Designing a nanobody against GrdX

Target, the GrdX protein from Synergistota (possibly a single domain of it): MKNILVVTNNPLAFEKYENSRKVEGSPVEVVEEASRMMLEGYSLLGSPLPPNGRLMKNPYRSIALVEEKGQSKSGRDLLLLENARQSLGETPFLSSEGGRGKDLAFMDLELLETSLGHR

Starting binder, a nanobody of 117 residues: DVQLVESGGGVVQPGGSLRLSCVASGYTVDLDLMGWYRQAPGKEREKVAHIVGSTSTDYADSAKGRFTISRDESKNTVYLQMNSLRPEDTAAYYCRAFSLDVGAAYWGQGTLVTVSS

Here is the predicted structure of the unmutated complex.
């Protein structure tokens, strides 16, 4: 059975998934932590970026990884993560203050759920 | 400012169906999260369904399997198809939208759904 790890700065995703790694900071820090997990035998389960540029403004990001013991890291996964880090590093994220944090956290969680095939 | 206008509410018998529509108009801002809430008399407003973009949906437990949220971005419209309606679904149904451009939410005025025999 594959072991799914969620790397996230989103409190809703962290609450929902027991196998999760909490990241302090922006989506950039989440991607950096996901990149570090590649060294520990994990692979990407989906895209490290949201499906469109509008969703990039969300200060919350959740990345699903799968542990594949005994397998080499994918060069494709590492390239995808580095491209994501660069794109997110240029993004002026919205503030999660002012009551909007709940909407932003929900949006990120729903994208994660969709990528995992949950409904 | 964005205006949300709901329609499609009414009176229906248990087991019946209704389709709610919410049309967004006003300033040309993109709406990134849209959804439906409801409030029964004497109760707090509660989430029914959300949609992010056009395909990422979430439902309250009470709605799963009976209600379907969908969106037509070309018409700035979100729908709620409600099937197998029950008396406990009786409520005012409100459309809500959130824009990443503004960082704020908008509410419609509501449409009444009554399920009774």
């Amino acid at each position: 059975m594959k072991n799914i790890l969620v790397v996230t700065n989103n409190p809703l995703a962290f609450e929902k998934y027991e196998n999760s790694r909490k990241v302090e900071g922006s989506p950039v820090e989440v991607v950096e932590e996901a990149s570090r997990m590649m060294l520990e035998g994990y692979s990407l389960l989906g895209s490290p970026l949201p499906p469109n540029g509008r969703l990039m403004k969300n200060p919350y990001r959740s990345i699903a990884l799968v542990e594949e013991k005994g397998q080499s890291k994918s060069g494709r996964d590492l390239l995808l993560l580095e491209n994501a880090r660069q794109s997110l590093g240029e993004t002026p994220f919205l503030s999660s203050e002012g009551g909007r944090g709940k909407d932003l956290a929900f949006m990120d969680l729903e994208l994660l759920e969709t990528s995992l095939g949950h409904r | 400012d964005v205006q949300l206008v709901e329609s499609g509410g009414g009176v229906v018998q248990p087991g019946g169906s209704l389709r709610l529509s919410c049309v967004a108009s006003g300033y040309t801002v993109d709406l990134d999260l849209m959804g439906w809430y409801r409030q029964a008399p004497g109760k707090e407003r509660e989430k029914v369904a959300h949609i992010v973009g056009s395909t990422s949906t979430d439902y309250a437990d009470s709605a799963k399997g009976r209600f379907t949220i969908s969106r037509d971005e070309s018409k700035n419209t979100v729908y709620l198809q409600m099937n197998s309606l029950r008396p406990e679904d009786t409520a005012a149904y409100y459309c809500r939208a959130f824009s990443l451009d503004v960082g704020a939410a908008y509410w419609g005025q509501g449409t009444l759904v009554t399920v009774s025999s």

The site was mostly helical. On the target it included a hydrophobic patch (L55, L94, L104, F106, M107 and L111) among the charged residues R54, R100, D103 and E110. Numbering is sequential along each chain, with no antibody scheme applied. All structures and outcomes here are computed, and no claim about binding was tested by experiment.

In the starting model, binder D30, D32 and D101 formed salt bridges with target R54, while binder L33, V52, F98 and L100 covered much of the patch. Every change below was made in the binder, and each variant was compared with the baseline, the best design up to that point.

1. R96Y with S99D was strongly disfavored by the calculation. Binder R96, in CDR3, had formed a salt bridge with target D103, which tyrosine cannot do, and binder S99 had only grazed target R54. The variant could not be placed reliably on the target. Losing the charge pair may have mattered, though the two changes cannot be separated.

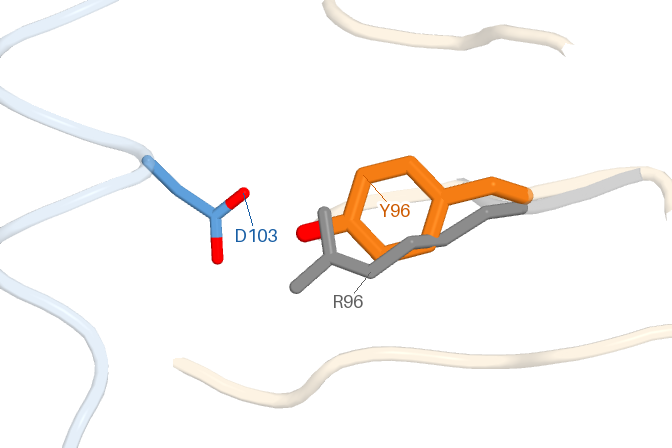
R96Y near target D103, with the variant laid onto the baseline pose (old side chain gray, new one orange, target residues blue). Throughout, dashed lines are the polar contacts of just the one model drawn; some don't hold up in repeat predictions, and the text doesn't count them.

2. S56N, D101Y and G103Y together gave a large predicted loss. Binder S56, in CDR2, had hydrogen-bonded to target T114. In CDR3, D101 had paired with target R54 and K57, and the backbone of G103 had hydrogen-bonded to target R100. No convincing complex emerged, perhaps because the tyrosines removed a charge and added bulk to the same short loop.

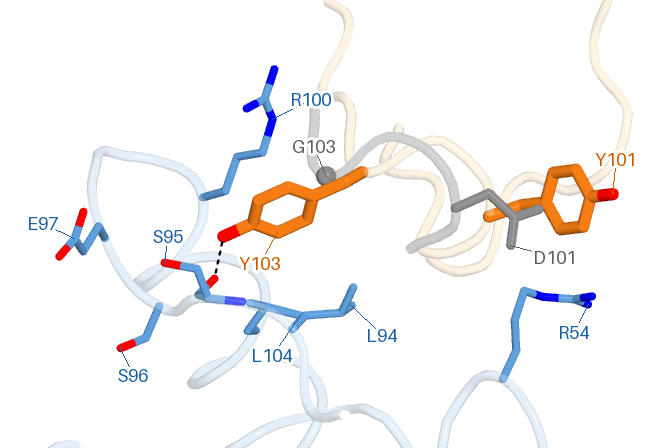
G103Y and D101Y with target R54, L94, R100 and nearby residues.

3. L33M with L100A was about neutral in the calculation. In CDR1, L33 had rested on target D103 and M107, whereas the longer methionine reached F106, M107 and E110. Binder L100 had lain against target L55, L94 and M107, but alanine met only R54 and L55. The pose shifted: binder D32 gained contacts with target N52 and L55, and framework K47 paired with target E110, while binder V52 lost its packing and D58 moved away from that glutamate. Gains and losses may have cancelled, and the baseline was retained.

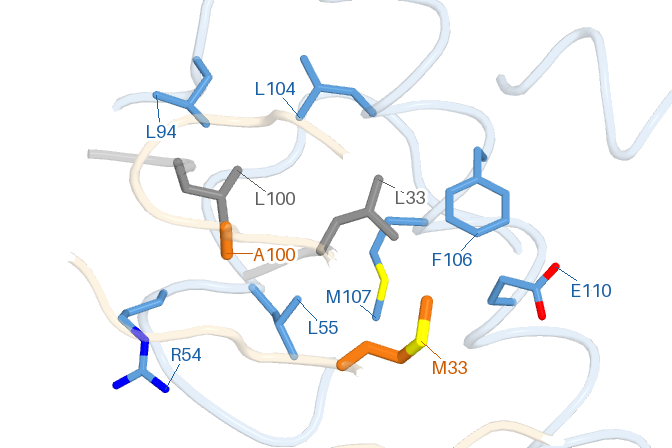
L100A and L33M with target residues including R54, L55, F106, M107 and E110.

4. D30T, S56W and D101G were expected to hurt considerably as a set. Binder D30 and D101 had both offered negative charge to target R54, and neither threonine nor glycine can replace it. Tryptophan also put a large ring where a small serine had met target T114. Any of these could explain why the model found no dependable binding mode.

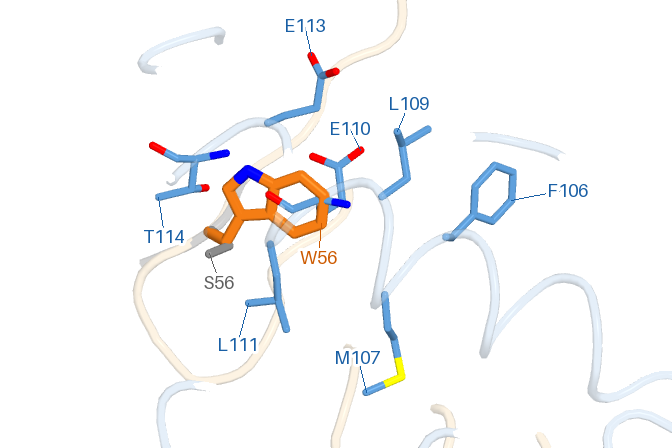
S56W laid onto the baseline pose, near target E110, E113, T114 and their neighbors.

5. D30S with D32E produced a large predicted loss. Both CDR1 aspartates had been paired with target R54. Serine removed one charge, and glutamate kept the other but held it farther from the backbone. The placement became uncertain, which suggests that the amount or position of negative charge mattered here.

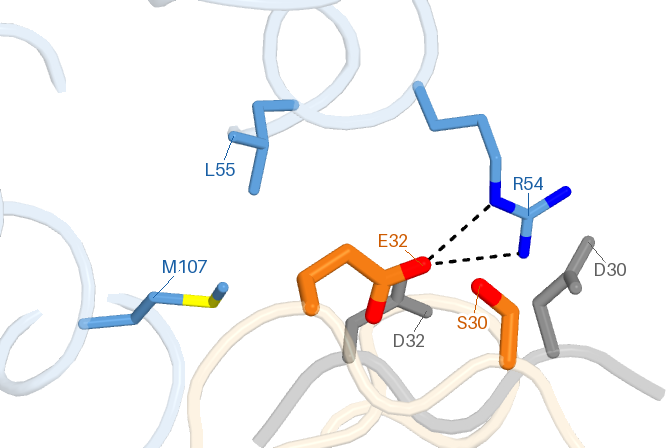
D32E and D30S with target R54, L55 and M107.

6. F98W with L100Y was heavily disfavored by the calculation. Binder F98 had nestled among target R100, D103, L104 and M107, with binder L100 alongside on the hydrophobic patch. Both replacements were larger and carried a polar group. They may have crowded CDR3, although the resulting model was too uncertain to show this.

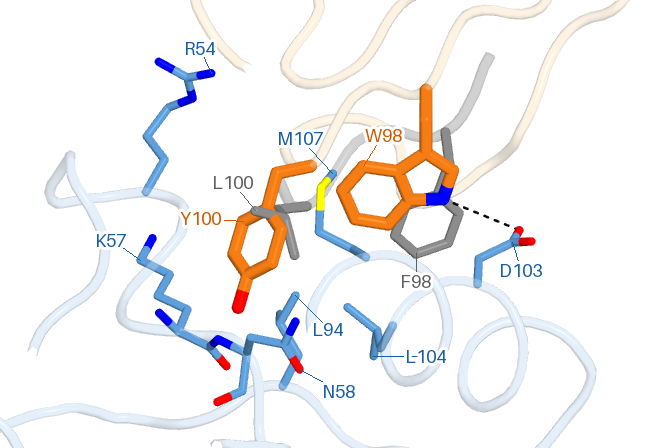
L100Y and F98W with target residues including R54, L94, L104 and M107.

7. L33M with G103T was expected to hurt, plainly but less severely. Binder L33 had touched target D103 and M107, and binder G103 had made its backbone bond to target R100. The variant had no trustworthy placement. Since methionine had appeared without net cost in variant 3, suspicion falls on threonine, but methionine's partner change differed between the two.

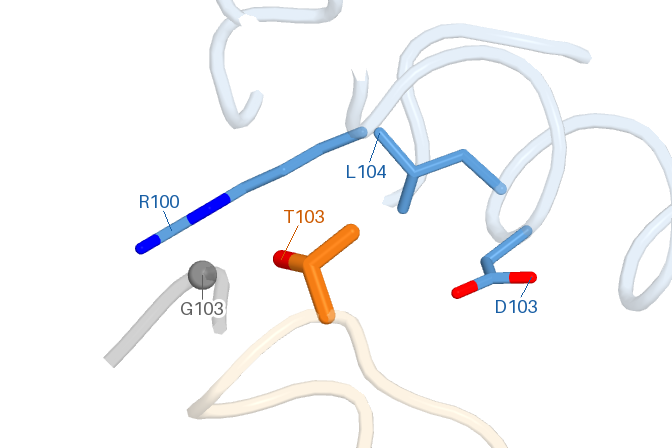
G103T with target R100, D103 and L104.

8. For D101G with G103R, the predicted loss was large. Glycine removed the acid that had paired with target R54 and K57, and arginine added positive charge at a position next to target R100. Both changes plausibly suited this basic part of the site poorly, and no stable arrangement was predicted with confidence.

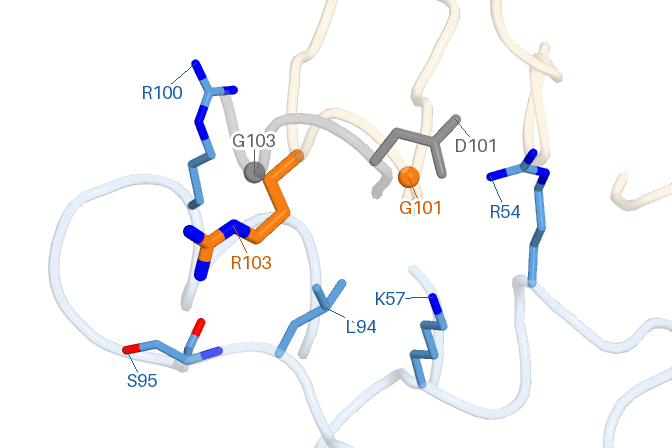
G103R and D101G with target R54, K57, L94, S95 and R100.

9. L33P with F98L was strongly disfavored by the calculation. Both original side chains had leaned on target D103 and M107. Proline restricts the backbone and may have distorted CDR1, while leucine offers less surface than phenylalanine. Without a reliable complex, the contacts could not reveal which mattered more.

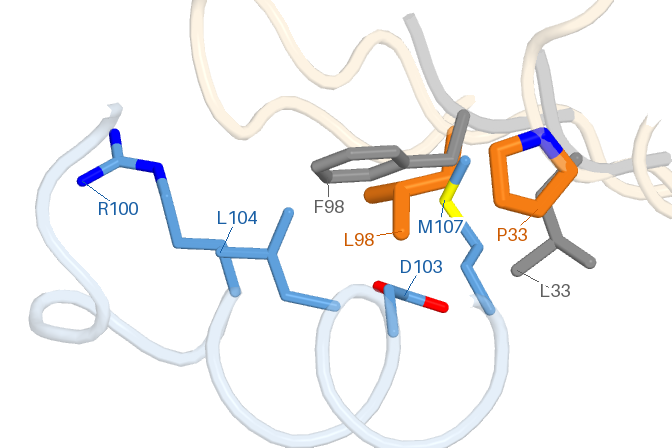
F98L and L33P laid onto the baseline pose, with target R100, D103, L104 and M107.

10. S56T with F98Y brought a large predicted loss. Threonine kept a hydroxyl that could in principle bond to target T114, and tyrosine kept the ring that had lain against target L104 and M107. Even so, the model could not settle on a placement. The earlier contacts do not readily explain so large a response to such conservative changes.

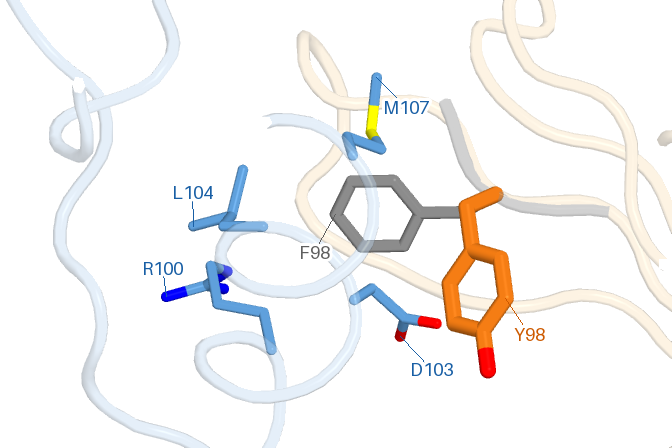
F98Y laid onto the baseline pose, with target R100, D103, L104 and M107.

11. S56N, G103N and A105T were together expected to hurt badly. The asparagines replaced small residues that had hydrogen-bonded to target T114 and R100, respectively, while binder A105 had made no consistent contact. The docking was again uncertain. S56N had also appeared in variant 2, but both times with a change at binder position 103, so its own effect remained unknown.

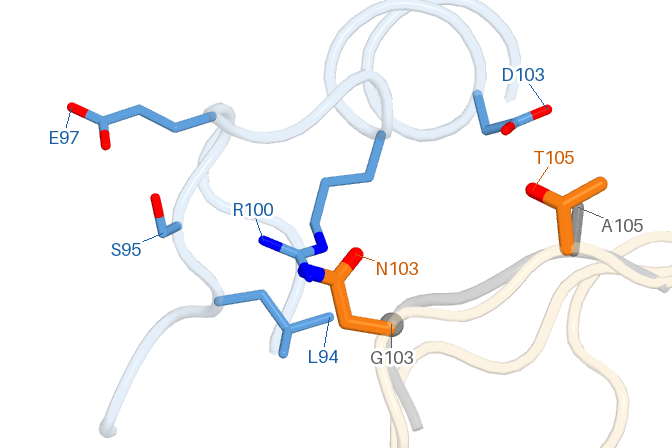
G103N and A105T laid onto the baseline pose, near target E97, R100, D103 and their neighbors.

12. The combination of D58E, R96H and F98V was sharply disfavored by the calculation. Binder D58, in CDR2, had sat close to the like-charged target E110, and glutamate preserved that mismatch. Histidine, usually neutral, was a poor substitute for the arginine paired with target D103, and valine was much smaller than the ring on target M107. All were plausible costs, but no credible complex was available to distinguish them.

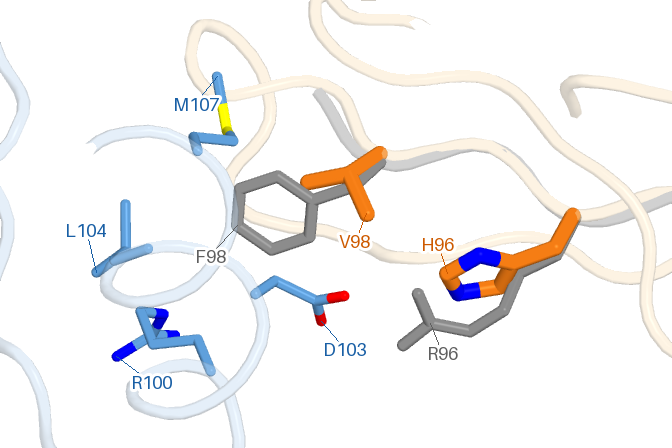
F98V and R96H laid onto the baseline pose, with target R100, D103, L104 and M107.

13. D101Y with G103K resulted in a large predicted loss and left the placement unresolved. As in variant 8, the binder gave up an acid facing target R54 and K57 and acquired a base near target R100. The repetition suggests that making this part of CDR3 more positive was unfavorable.

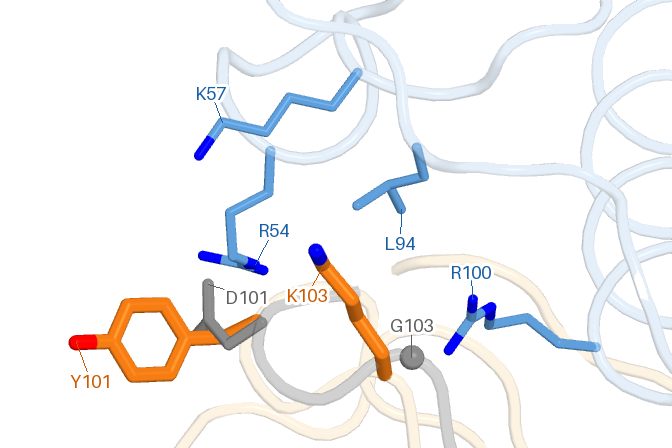
G103K and D101Y with target R54, K57, L94 and R100.

14. D30Y with D58T gave a clear predicted gain. Tyrosine still lay against target R54 but could not keep the salt bridge. Threonine removed the negative charge beside target E110 and hydrogen-bonded to it instead, and binder K47 formed a salt bridge with the same glutamate. Relief of repulsion is a likely explanation, though D58T was not tried alone. Both changes entered the baseline.

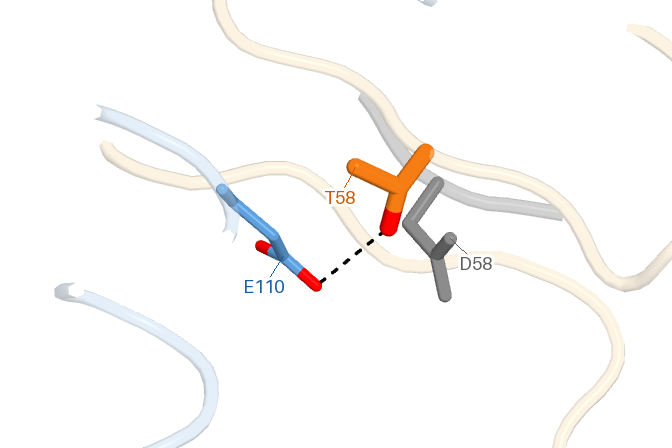
D58T with target E110.

15. Y30D with L33M was strongly favored by the calculation. The returning aspartate restored the salt bridge to target R54. Binder L33 had by now touched only target M107, whereas methionine spanned F106, M107 and E110. Binder F98 gained contact with target F106, T58 moved from target E110 to T114, and R96 lost its salt bridge to target D103. Restored charge pairing and broader packing probably outweighed the lost bonds, but the credit cannot be divided. This variant became the baseline, carrying D58T and L33M relative to the start.

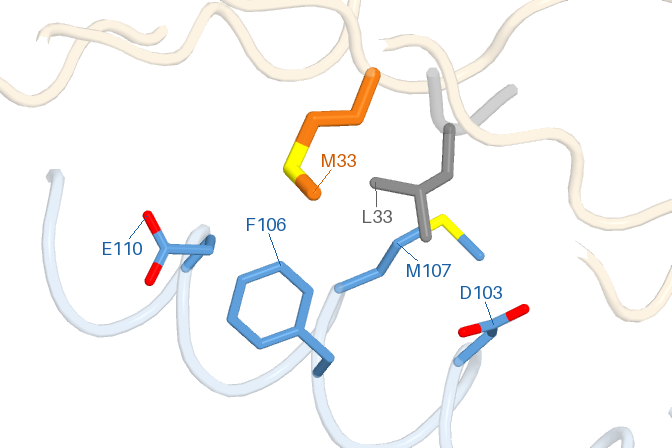
L33M with target D103, F106, M107 and E110.

16. V52L, F98N and G103I were jointly expected to help, by a clear margin. In CDR2, leucine met the same target residues as valine had (L55, E110 and L111), perhaps filling the space better. Asparagine gave up the ring's packing on target F106 and M107 and only brushed D103 and M107, while binder R96 came to rest on F106. Binder G103 had by then made only faint contact, and isoleucine settled against target G99 and R100. Earlier changes at binder positions 98 and 103 had all accompanied predicted losses, so the different side chains, partner changes or altered interface may have mattered. All three changes were kept.

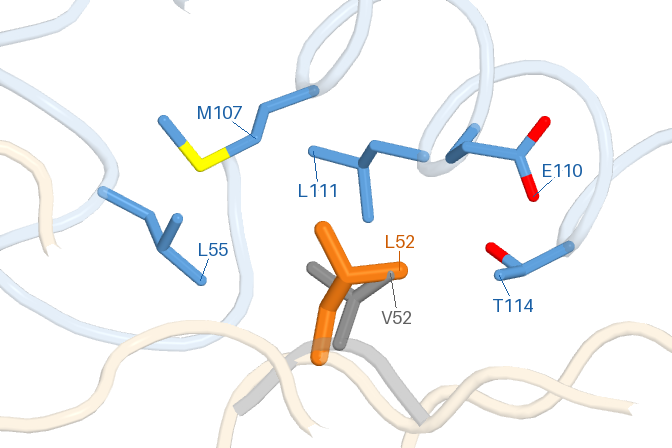
V52L with target L55, M107, E110, L111 and T114.

The best design overall was variant 16, which carried L33M, V52L, D58T, F98N and G103I. Its interface was modelled with confidence and represented a large predicted gain over the start.

Final binder: DVQLVESGGGVVQPGGSLRLSCVASGYTVDLDMMGWYRQAPGKEREKVAHILGSTSTTYADSAKGRFTISRDESKNTVYLQMNSLRPEDTAAYYCRANSLDVIAAYWGQGTLVTVSS

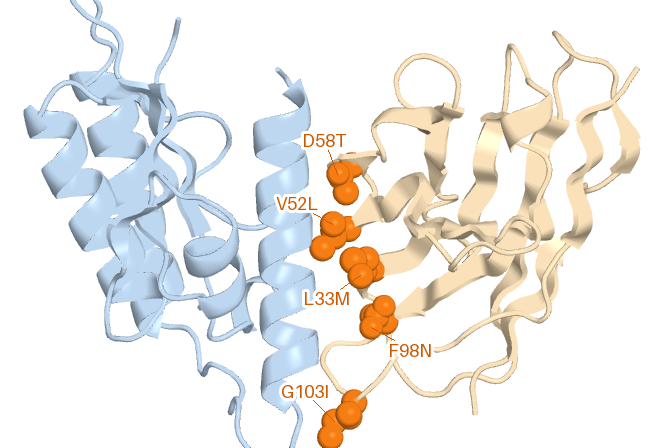
The whole final complex, with the target pale blue, the binder pale orange and the side chains that differ from the start as orange spheres.

For this target, the predictions favored acidic side chains at binder positions 30, 32 and 101, gathered around target R54. They also favored flexible or branched hydrophobic residues (binder M33, L52 and L100) over the patch formed by target L55, L94, F106, M107 and L111. Near target E110, the preferred arrangement combined binder K47 for a salt bridge, H50 for a hydrogen bond and a neutral threonine at 58, with S56 and T58 resting on target T114. At the other edge, binder I103 lay against target G99 and R100, the backbone of binder A104 bonded to target D103, and binder R96 packed on target F106. An aromatic ring at binder position 98 was not essential in that setting.

The predictions argued against an acid at binder position 58, removal of binder D101, a positive charge at binder 103, and larger aromatic rings at binder 56, 98 or 100. Because every variant combined changes, these preferences are inferences about each position rather than isolated effects.